The target was a DUF4333 domain-containing protein from Haloechinothrix, with the sequence: MHRLRRGGCLVLGVLALSGCAGTAEDTVTAEHLEVSIVEALDPVEDGAVRGVDCQEDLRARFAEMTRCTARIGDERYDVKVLITSVEDGEAEFDIDREPTPKP

The starting design was an 80-residue minibinder, with the sequence: SLPKRNLTVTVTIRRGGKTMTETFNVALSDENMEALQEKVKELAKQGVDIELEMEEAEEASEEQLYQFIRYVLFAPDELQ

In silico complex, binder last:
């Protein structure tokens, strides 16, 4: 299991009482996810990550999940991305490559 | 900086007449619990009934938090 800490939310504090208003509704773009997945997987895959494709943005909120596809060596793998924490406008991801390559 | 409470959470998942249940000791904030309720509503639209029963606990485990999130998100697929 691979885990990477990523900050993706910008919280603009306009008034003191509303500082958390945007965090639960912000998104992590598909491109940001792809970069994050490469950064998390490439070291543990011995530099064999060739690319990652995420089809959808991910809502930056606890327990949100999306699936992406990673090309690692000559194989393609499903990759699950879970948000385990959102603090100070930054989301933490649990990135989990499926053990069996796609057909 | 949001306060978390140590909870024993019992998750009961029902789908297609089948039932699974598991218990987790996890630390959750009010925001985390709100997000979970929204996720449960999303899964209900897909025919998955999830009940979360919570009691105060003395301790929590980060490993169980990961298992808990995975259980809520992926265990329904095991009931297909």
């Amino acid at each position: 299991m691979h885990r990477l800490r990523r900050g993706g939310c910008l919280v603009l504090g306009v008034l003191a009482l509303s500082g958390c208003a945007g965090t639960a509704e912000d998104t992590v773009t598909a491109e940001h996810l792809e970069v994050s997945i490469v950064e998390a997987l490439d070291p543990v895959e011995d530099g064999a990550v060739r690319g990652v494709d995420c089809q959808e943005d991910l809502r930056a909120r606890f327990a949100e999940m999306t699936r992406c596809t990673a090309r690692i060596g000559d194989e393609r793998y499903d990759v699950k991305v879970l948000i385990t924490s959102v603090e100070d406008g930054e989301a933490e991801f649990d990135i989990d490559r499926e053990p069996t390559p796609k057909p | 900086s949001l306060p978390k409470r140590n909870l024993t959470v019992t998750v009961t998942i029902r789908r297609g007449g089948k039932t699974m249940t598991e218990t987790f000791n996890v630390a959750l904030s009010d925001e985390n619990m709100e997000a979970l309720q929204e996720k449960v509503k999303e899964l209900a639209k897909q025919g998955v009934d999830i009940e979360l029963e919570m009691e105060e606990a003395e301790e929590a485990s980060e490993e169980q938090l990961y298992q808990f999130i995975r259980y809520v998100l992926f265990a329904p697929d095991e009931l297909q």

The site lay across several target strands and an adjoining loop. It combined hydrophobic residues, including Phe62, Ala63, Met65 and Leu82, with charged ones such as Arg59, Glu64, Arg67, Lys80 and Asp96, and the binder met it mainly through two helices. All complexes described here were modelled, and all binding outcomes were predicted rather than measured. Each round made one substitution in the template, the best design up to that point.

## Round 1: Phe74Arg

Arginine replaced Phe74, which lay in the binder's second helix against target Met65, Lys80 and Leu82. According to the model, the substitution probably lowered affinity, and it was not kept. The variant could not be placed reliably on the target. A positive charge may have been poorly suited to a patch flanked by the target's Lys80 and Arg67.

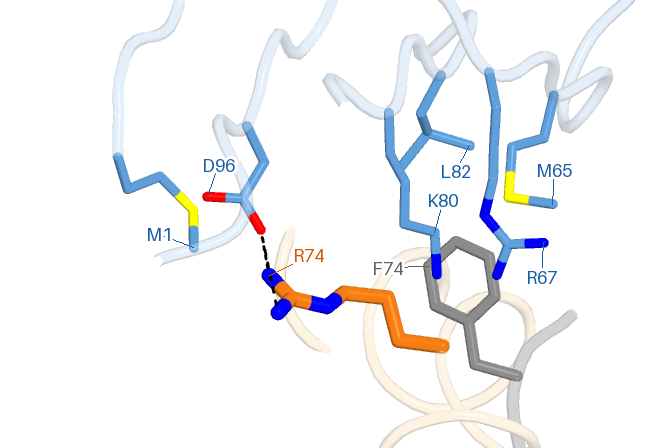
Phe74Arg, with the old side chain in gray, the new one in orange and target residues, including Met65, Arg67, Lys80 and Leu82, in blue. In every panel, a dashed line is a polar contact in that particular model; the description keeps to bonds found in a majority of the models.

## Round 2: Leu73Tyr

The neighbouring binder residue, Leu73, which touched target Leu82, was changed to tyrosine. The predicted consequence for complex formation was a loss, so leucine stayed. No dependable binding arrangement emerged, possibly because the long, rigid phenol ring did not fit between the helix and the target strands.

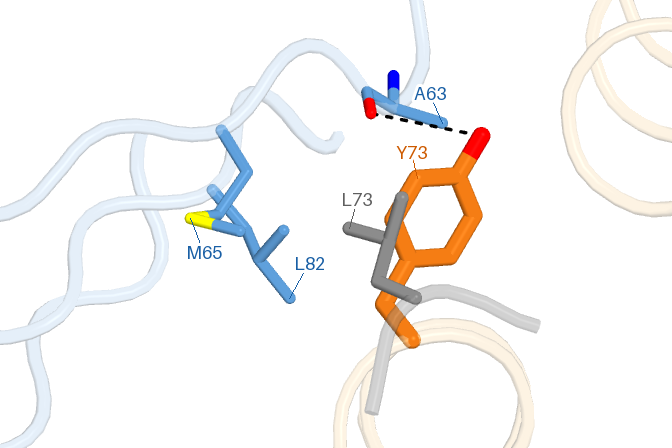
Leu73Tyr beside target Ala63, Met65 and Leu82.

## Round 3: Ile69Leu

Ile69, in the second helix, rested on target Phe62, Ala63, Leu82 and Thr84. Introducing leucine improved the template's predicted grip, and Ile69Leu was carried forward. Leu69 kept these contacts except that with Ala63. Since the two residues are isomers, shape was the likely cause: moving the branch away from the backbone may have eased packing, and leucine generally suits a helix better.

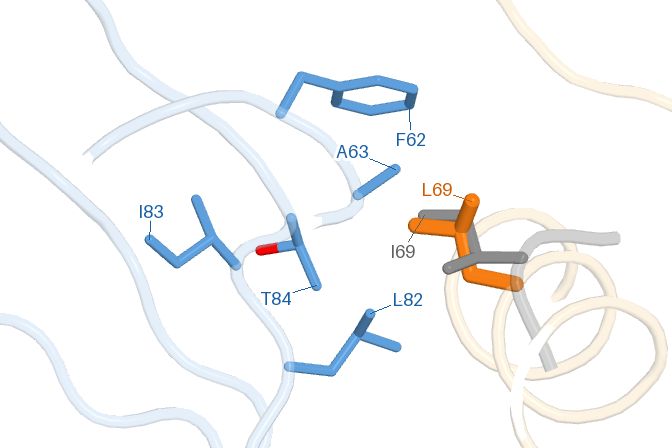
Ile69Leu among target Phe62, Ala63, Leu82 and Thr84.

## Round 4: Lys41Asp

Lys41, in the binder's first helix, had no persistent contact with the target and was replaced by aspartate. The change increased computed affinity and joined Leu69 in the template. Asp41 found no regular partner either, so the contacts did not explain the gain. Reversing the charge may have acted through longer-range electrostatics or through the binder's own fold.

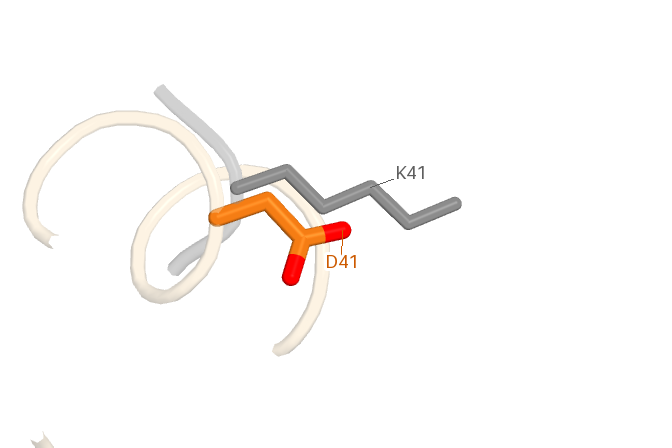
Lys41Asp, with no target residue near enough to be drawn.

## Round 5: Leu28Ser

Serine was substituted for Leu28, which reached target Phe62 from the binder's second strand. The variant's modelled affinity appeared lower than the template's, and it was set aside. Ser28 only grazed Phe62, while binder Ala35 and Leu36 lost contact with that ring and Ala35 also left target Arg61. The small polar residue probably undermined a whole hydrophobic cluster around Phe62.

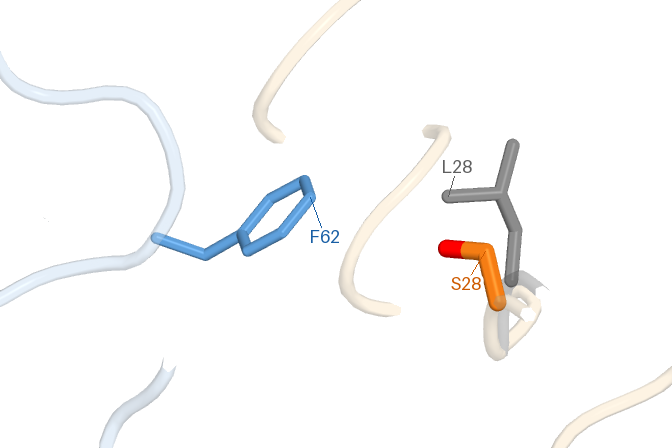
Leu28Ser near target Phe62, with the old binder superimposed on the new pose.

## Round 6: Glu38Leu

Glu38, in the first helix, formed a salt bridge with target Arg61 and was changed to leucine. This form was predicted to perform worse than the template and was not retained. Leu38 made only marginal contact with Arg61, suggesting that a charge pair had been given up with little packing in return.

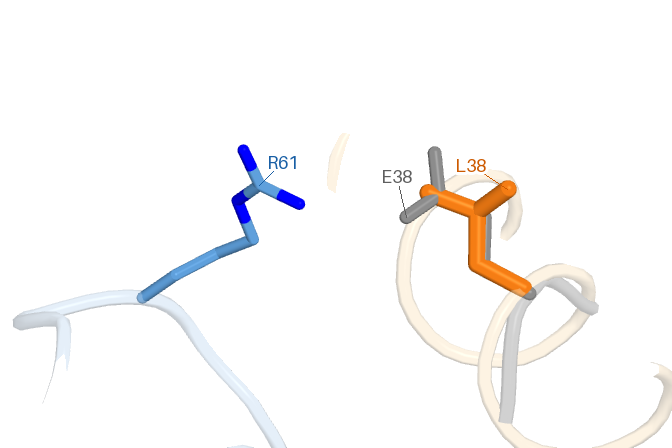
Glu38Leu beside target Arg61.

## Round 7: Leu36Tyr

Tyrosine replaced Leu36, a first-helix residue lying against target Phe62. The model indicated a probable fall in affinity, and the template stood. Tyr36 merely brushed Phe62 and Ala63. Binder Leu69 gained contact with Ala63, but Leu73 and Phe74 parted from target Met65 and Arg67, respectively. The larger ring seemed to fit poorly and to disturb the seating of the second helix.

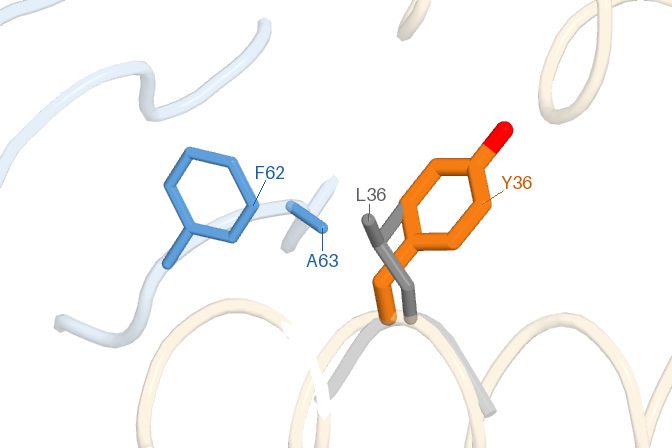
Leu36Tyr near target Phe62 and Ala63.

## Round 8: Leu69Trp

Binder Leu69, then in contact with target Phe62 and Thr84, was changed to tryptophan. The result was a large predicted loss in complex formation, and leucine was retained. The model gave no trustworthy placement for the variant. An indole ring was probably too bulky for this central position and kept the surrounding surfaces apart.

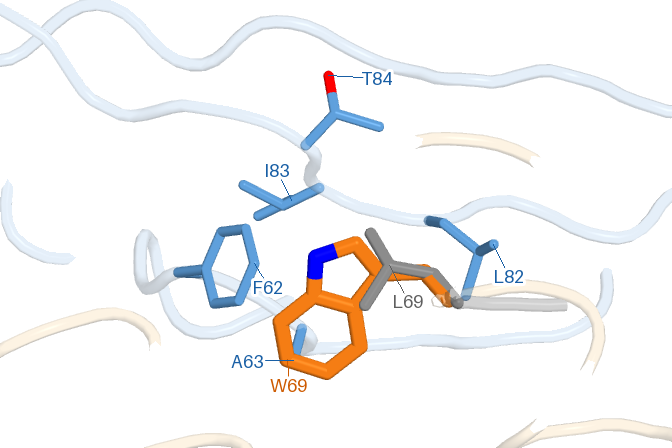
Leu69Trp laid onto the earlier design's pose, among target Phe62, Ala63, Leu82 and Thr84.

## Round 9: Phe74Trp

Binder Phe74 lay against target Met65, Arg67, Lys80 and Leu82 in this template. Grafting in tryptophan left the predicted grip about the same, and the substitution was not adopted. Trp74 kept all of these partners but Leu82, while binder Tyr66 lost contact with target Asp94. The position apparently had room for a larger ring but drew no net benefit from it.

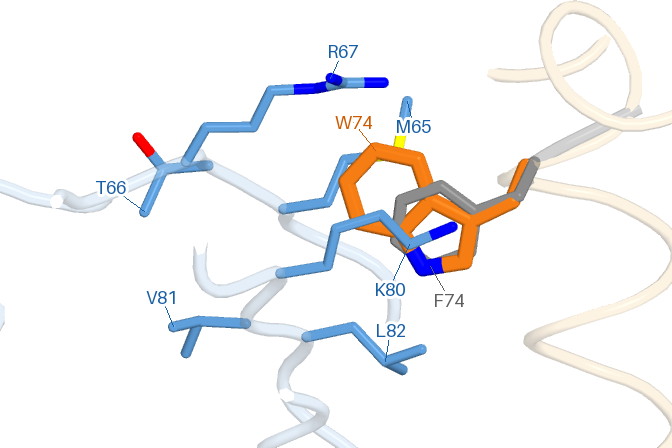
Phe74Trp near target Met65, Arg67, Lys80 and Leu82, with the old binder superimposed on the new pose.

## Round 10: Tyr66Arg

Tyr66, in the second helix, touched target Thr84 and Asp94 and was replaced by arginine. The change increased the binder's predicted affinity and entered the template. Arg66 lay against Asp94, and binder Phe74 lost its contact with target Arg67. No salt bridge to Asp94 was evident, so removal of an awkward aromatic ring may have mattered more than the added charge.

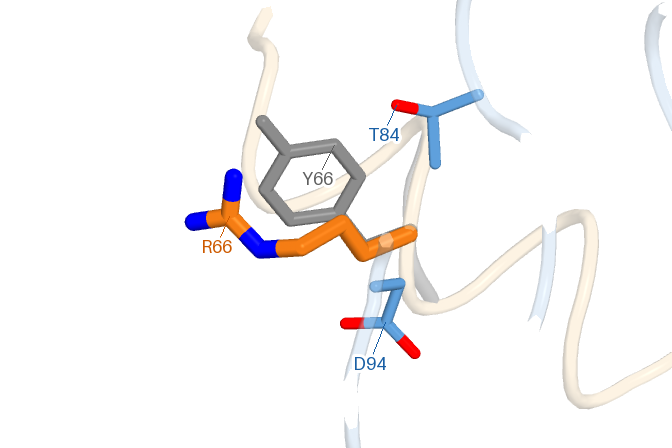
Tyr66Arg beside target Thr84 and Asp94.

## Round 11: Leu65Thr

Threonine was substituted for Leu65, which met target Phe62 from the second helix. Relative to the template, the variant's computed affinity seemed lower, and it was dropped. Thr65 made no lasting target contact. Binder Leu28 and Ala35 also came away from Phe62, and Ala35 from target Arg61. As at position 28, a shorter, more polar side chain appeared to loosen the wider cluster.

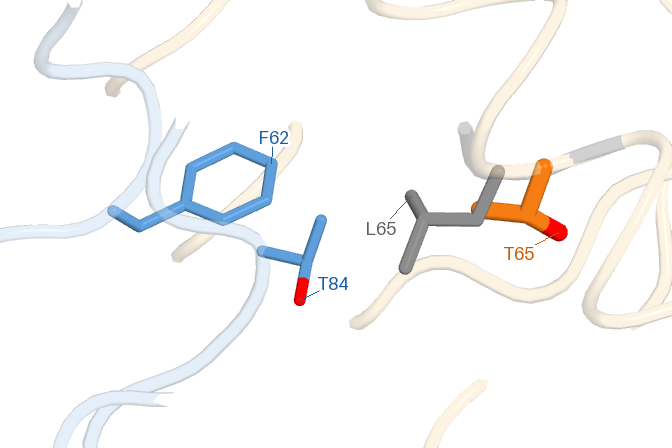
Leu65Thr near target Phe62 and Thr84.

## Round 12: Asp77Glu

Asp77, in the second helix, formed a salt bridge with target Arg67 and was lengthened to glutamate. This form performed on a par with the template in the predictions, so aspartate remained. Glu77 made the same bridge, suggesting that either acidic side chain could span the distance.

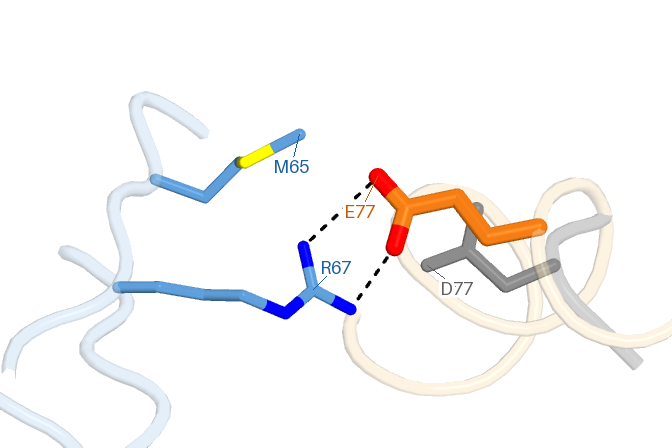
Asp77Glu beside target Met65 and Arg67.

## Round 13: Phe74Gln

Glutamine replaced binder Phe74, then resting on target Met65, Lys80 and Leu82. By the model's estimate, affinity was probably little altered, and phenylalanine was kept. Gln74 gave up Met65 and Leu82 but lay along Lys80 and formed a hydrogen bond to it. That bond may have offset the lost packing, which implied that arginine had fared worse here for reasons beyond the missing ring.

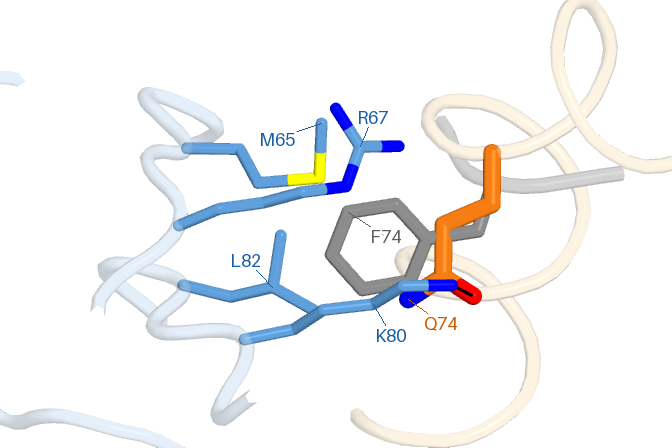
Phe74Gln among target Met65, Arg67, Lys80 and Leu82.

## Round 14: Leu73Val

Binder Leu73, in contact with target Ala63 and Leu82, was shortened to valine. This made essentially no difference to predicted complex formation, and the template was unchanged. Val73 touched both residues as well as target Met65, but the binder shifted and its Lys39 no longer packed against target Ala63 and Glu64. The contacts gained and lost may have roughly cancelled.

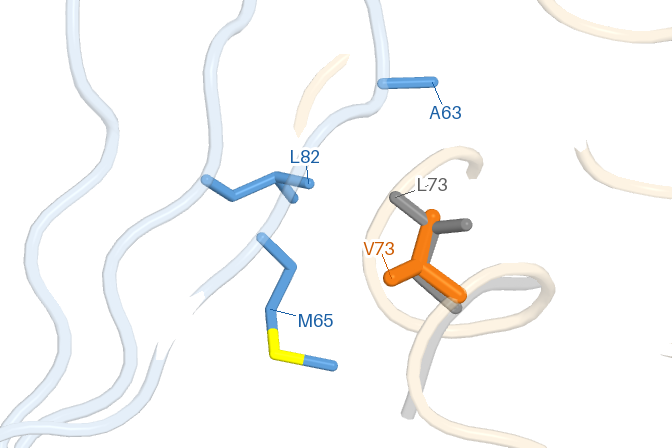
Leu73Val near target Ala63, Met65 and Leu82, with the old binder superimposed on the new pose.

## Round 15: Lys39Trp

Lys39, in the first helix, lay across target Ala63 and Glu64 and formed a salt bridge with the latter. Placing tryptophan there loosened the template's modelled grip, so lysine stayed. Trp39 hydrogen-bonded to the Ala63 backbone and touched target Met65. However, binder Ala35 lost target Arg61 and Phe62, and binder Leu73 lost target Leu82. The new contacts probably could not repay the missing salt bridge and the disturbed packing.

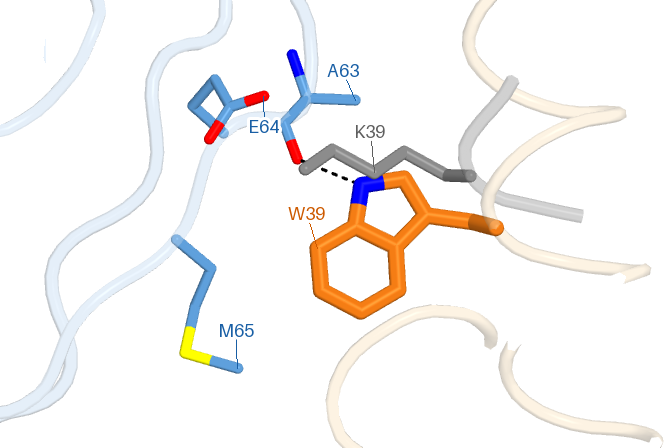
Lys39Trp beside target Ala63, Glu64 and Met65.

## Round 16: Arg66Val

Binder Arg66, which rested against target Asp94, was changed to valine. The substitution increased expected affinity and was carried forward. Val66 still touched Asp94, and binder Phe74 gained contact with target Asp96. A positive charge was thus apparently unnecessary. The order of valine, then arginine, then tyrosine suggested that a compact side chain fitted best, and a flexible one better than a rigid ring.

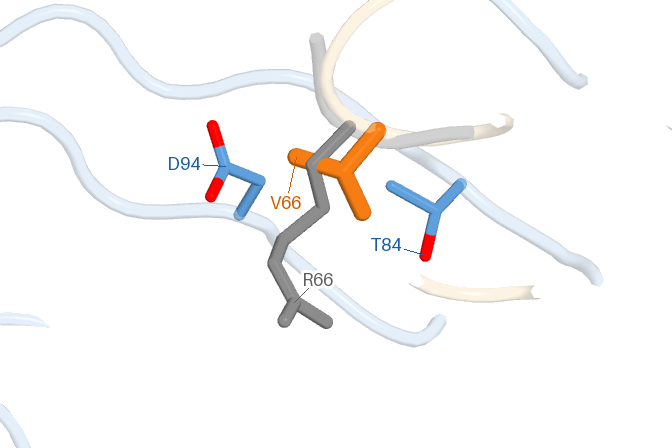
Arg66Val beside target Thr84 and Asp94.

## Round 17: Lys4His

Histidine replaced Lys4, a binder loop residue that by then only skimmed target Glu87. The variant's predicted affinity appeared much the same as the template's, and it was not taken up. His4 was equally marginal against Glu87, consistent with a peripheral role. The salt bridge between binder Glu38 and target Arg59 also disappeared, without evident cost.

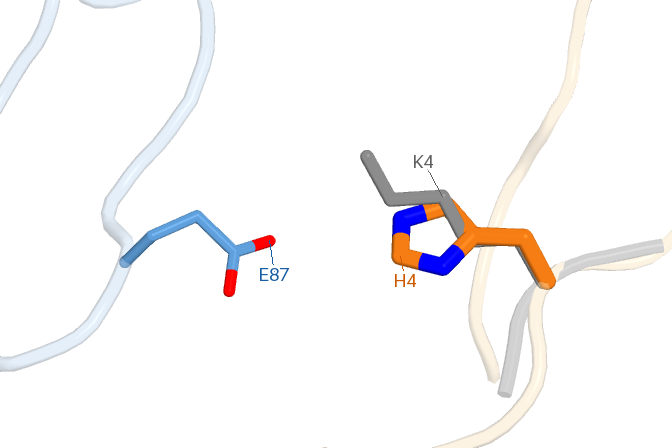
Lys4His near target Glu87, with the old binder superimposed on the new pose.

## Round 18: Asn32Glu

Asn32, in the first helix, bordered target Phe62 and was changed to glutamate. This form was computed to perform about as well as the template, and asparagine was retained. Glu32 also lay against Phe62, suggesting that this contact tolerated either polar side chain.

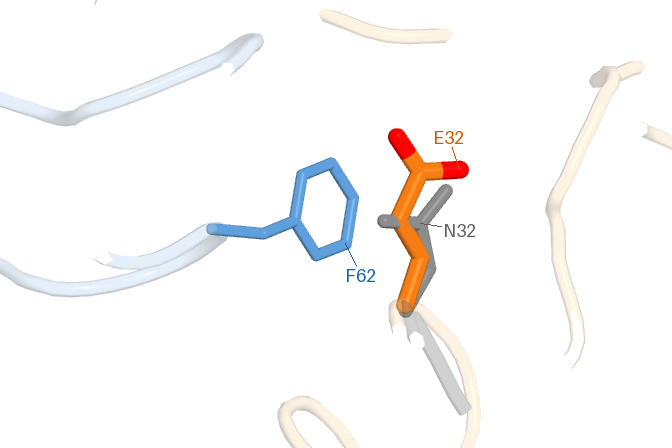
Asn32Glu beside target Phe62.

## The final design and the target's preferences

The best design overall was the template established in round 16: SLPKRNLTVTVTIRRGGKTMTETFNVALSDENMEALQEKVDELAKQGVDIELEMEEAEEASEEQLVQFLRYVLFAPDELQ

It differed from the start by Lys41Asp, Tyr66Val and Ile69Leu. Its predicted binding was far better than the starting design's, and its interface was modelled with confidence.

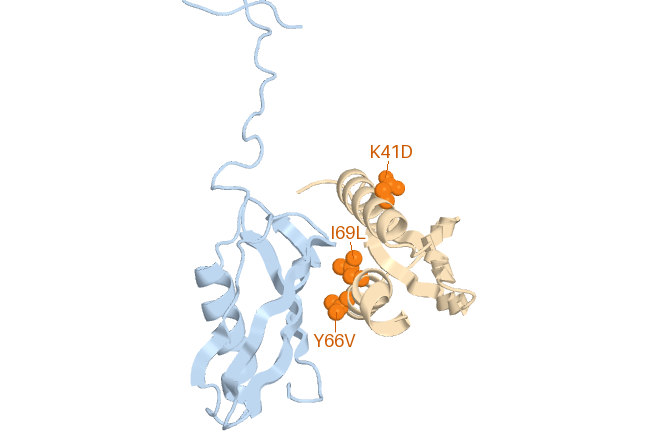
The whole final complex, with the target in pale blue, the binder in pale orange and the side chains that differ from the start as orange spheres.

The predictions favored a close-fitting aliphatic surface around target Phe62 and the adjacent Ala63, Leu82 and Thr84. Binder Leu28, Leu65 and Leu69 carried this surface, supported by Asn32 and Ala35, and leucine was preferred to both isoleucine and tryptophan at position 69. Position 73 accepted leucine or valine. Small polar residues at 28 and 65 were disfavored, as were the aromatic residues tried at 36, 39, 69 and 73.

Around this core, the preferred design paired opposite charges: binder Glu38 with target Arg59, Lys39 with target Glu64, Arg70 with target Asp94 and Asp96, and Asp77 with target Arg67 and Lys80. Hydrophobic replacements at 38 and 39 lowered predicted affinity, either acid served at 77, and Arg70 was never varied. Binder position 74 accepted phenylalanine, tryptophan or glutamine but not arginine, while the substitutions at 4 and 32 mattered little. Compact valine was favored at 66, as was aspartate at 41, away from the interface. Overall, the predictions favored a binder that enclosed Phe62 with leucines, matched the surrounding charges and avoided added bulk at the centre of the site.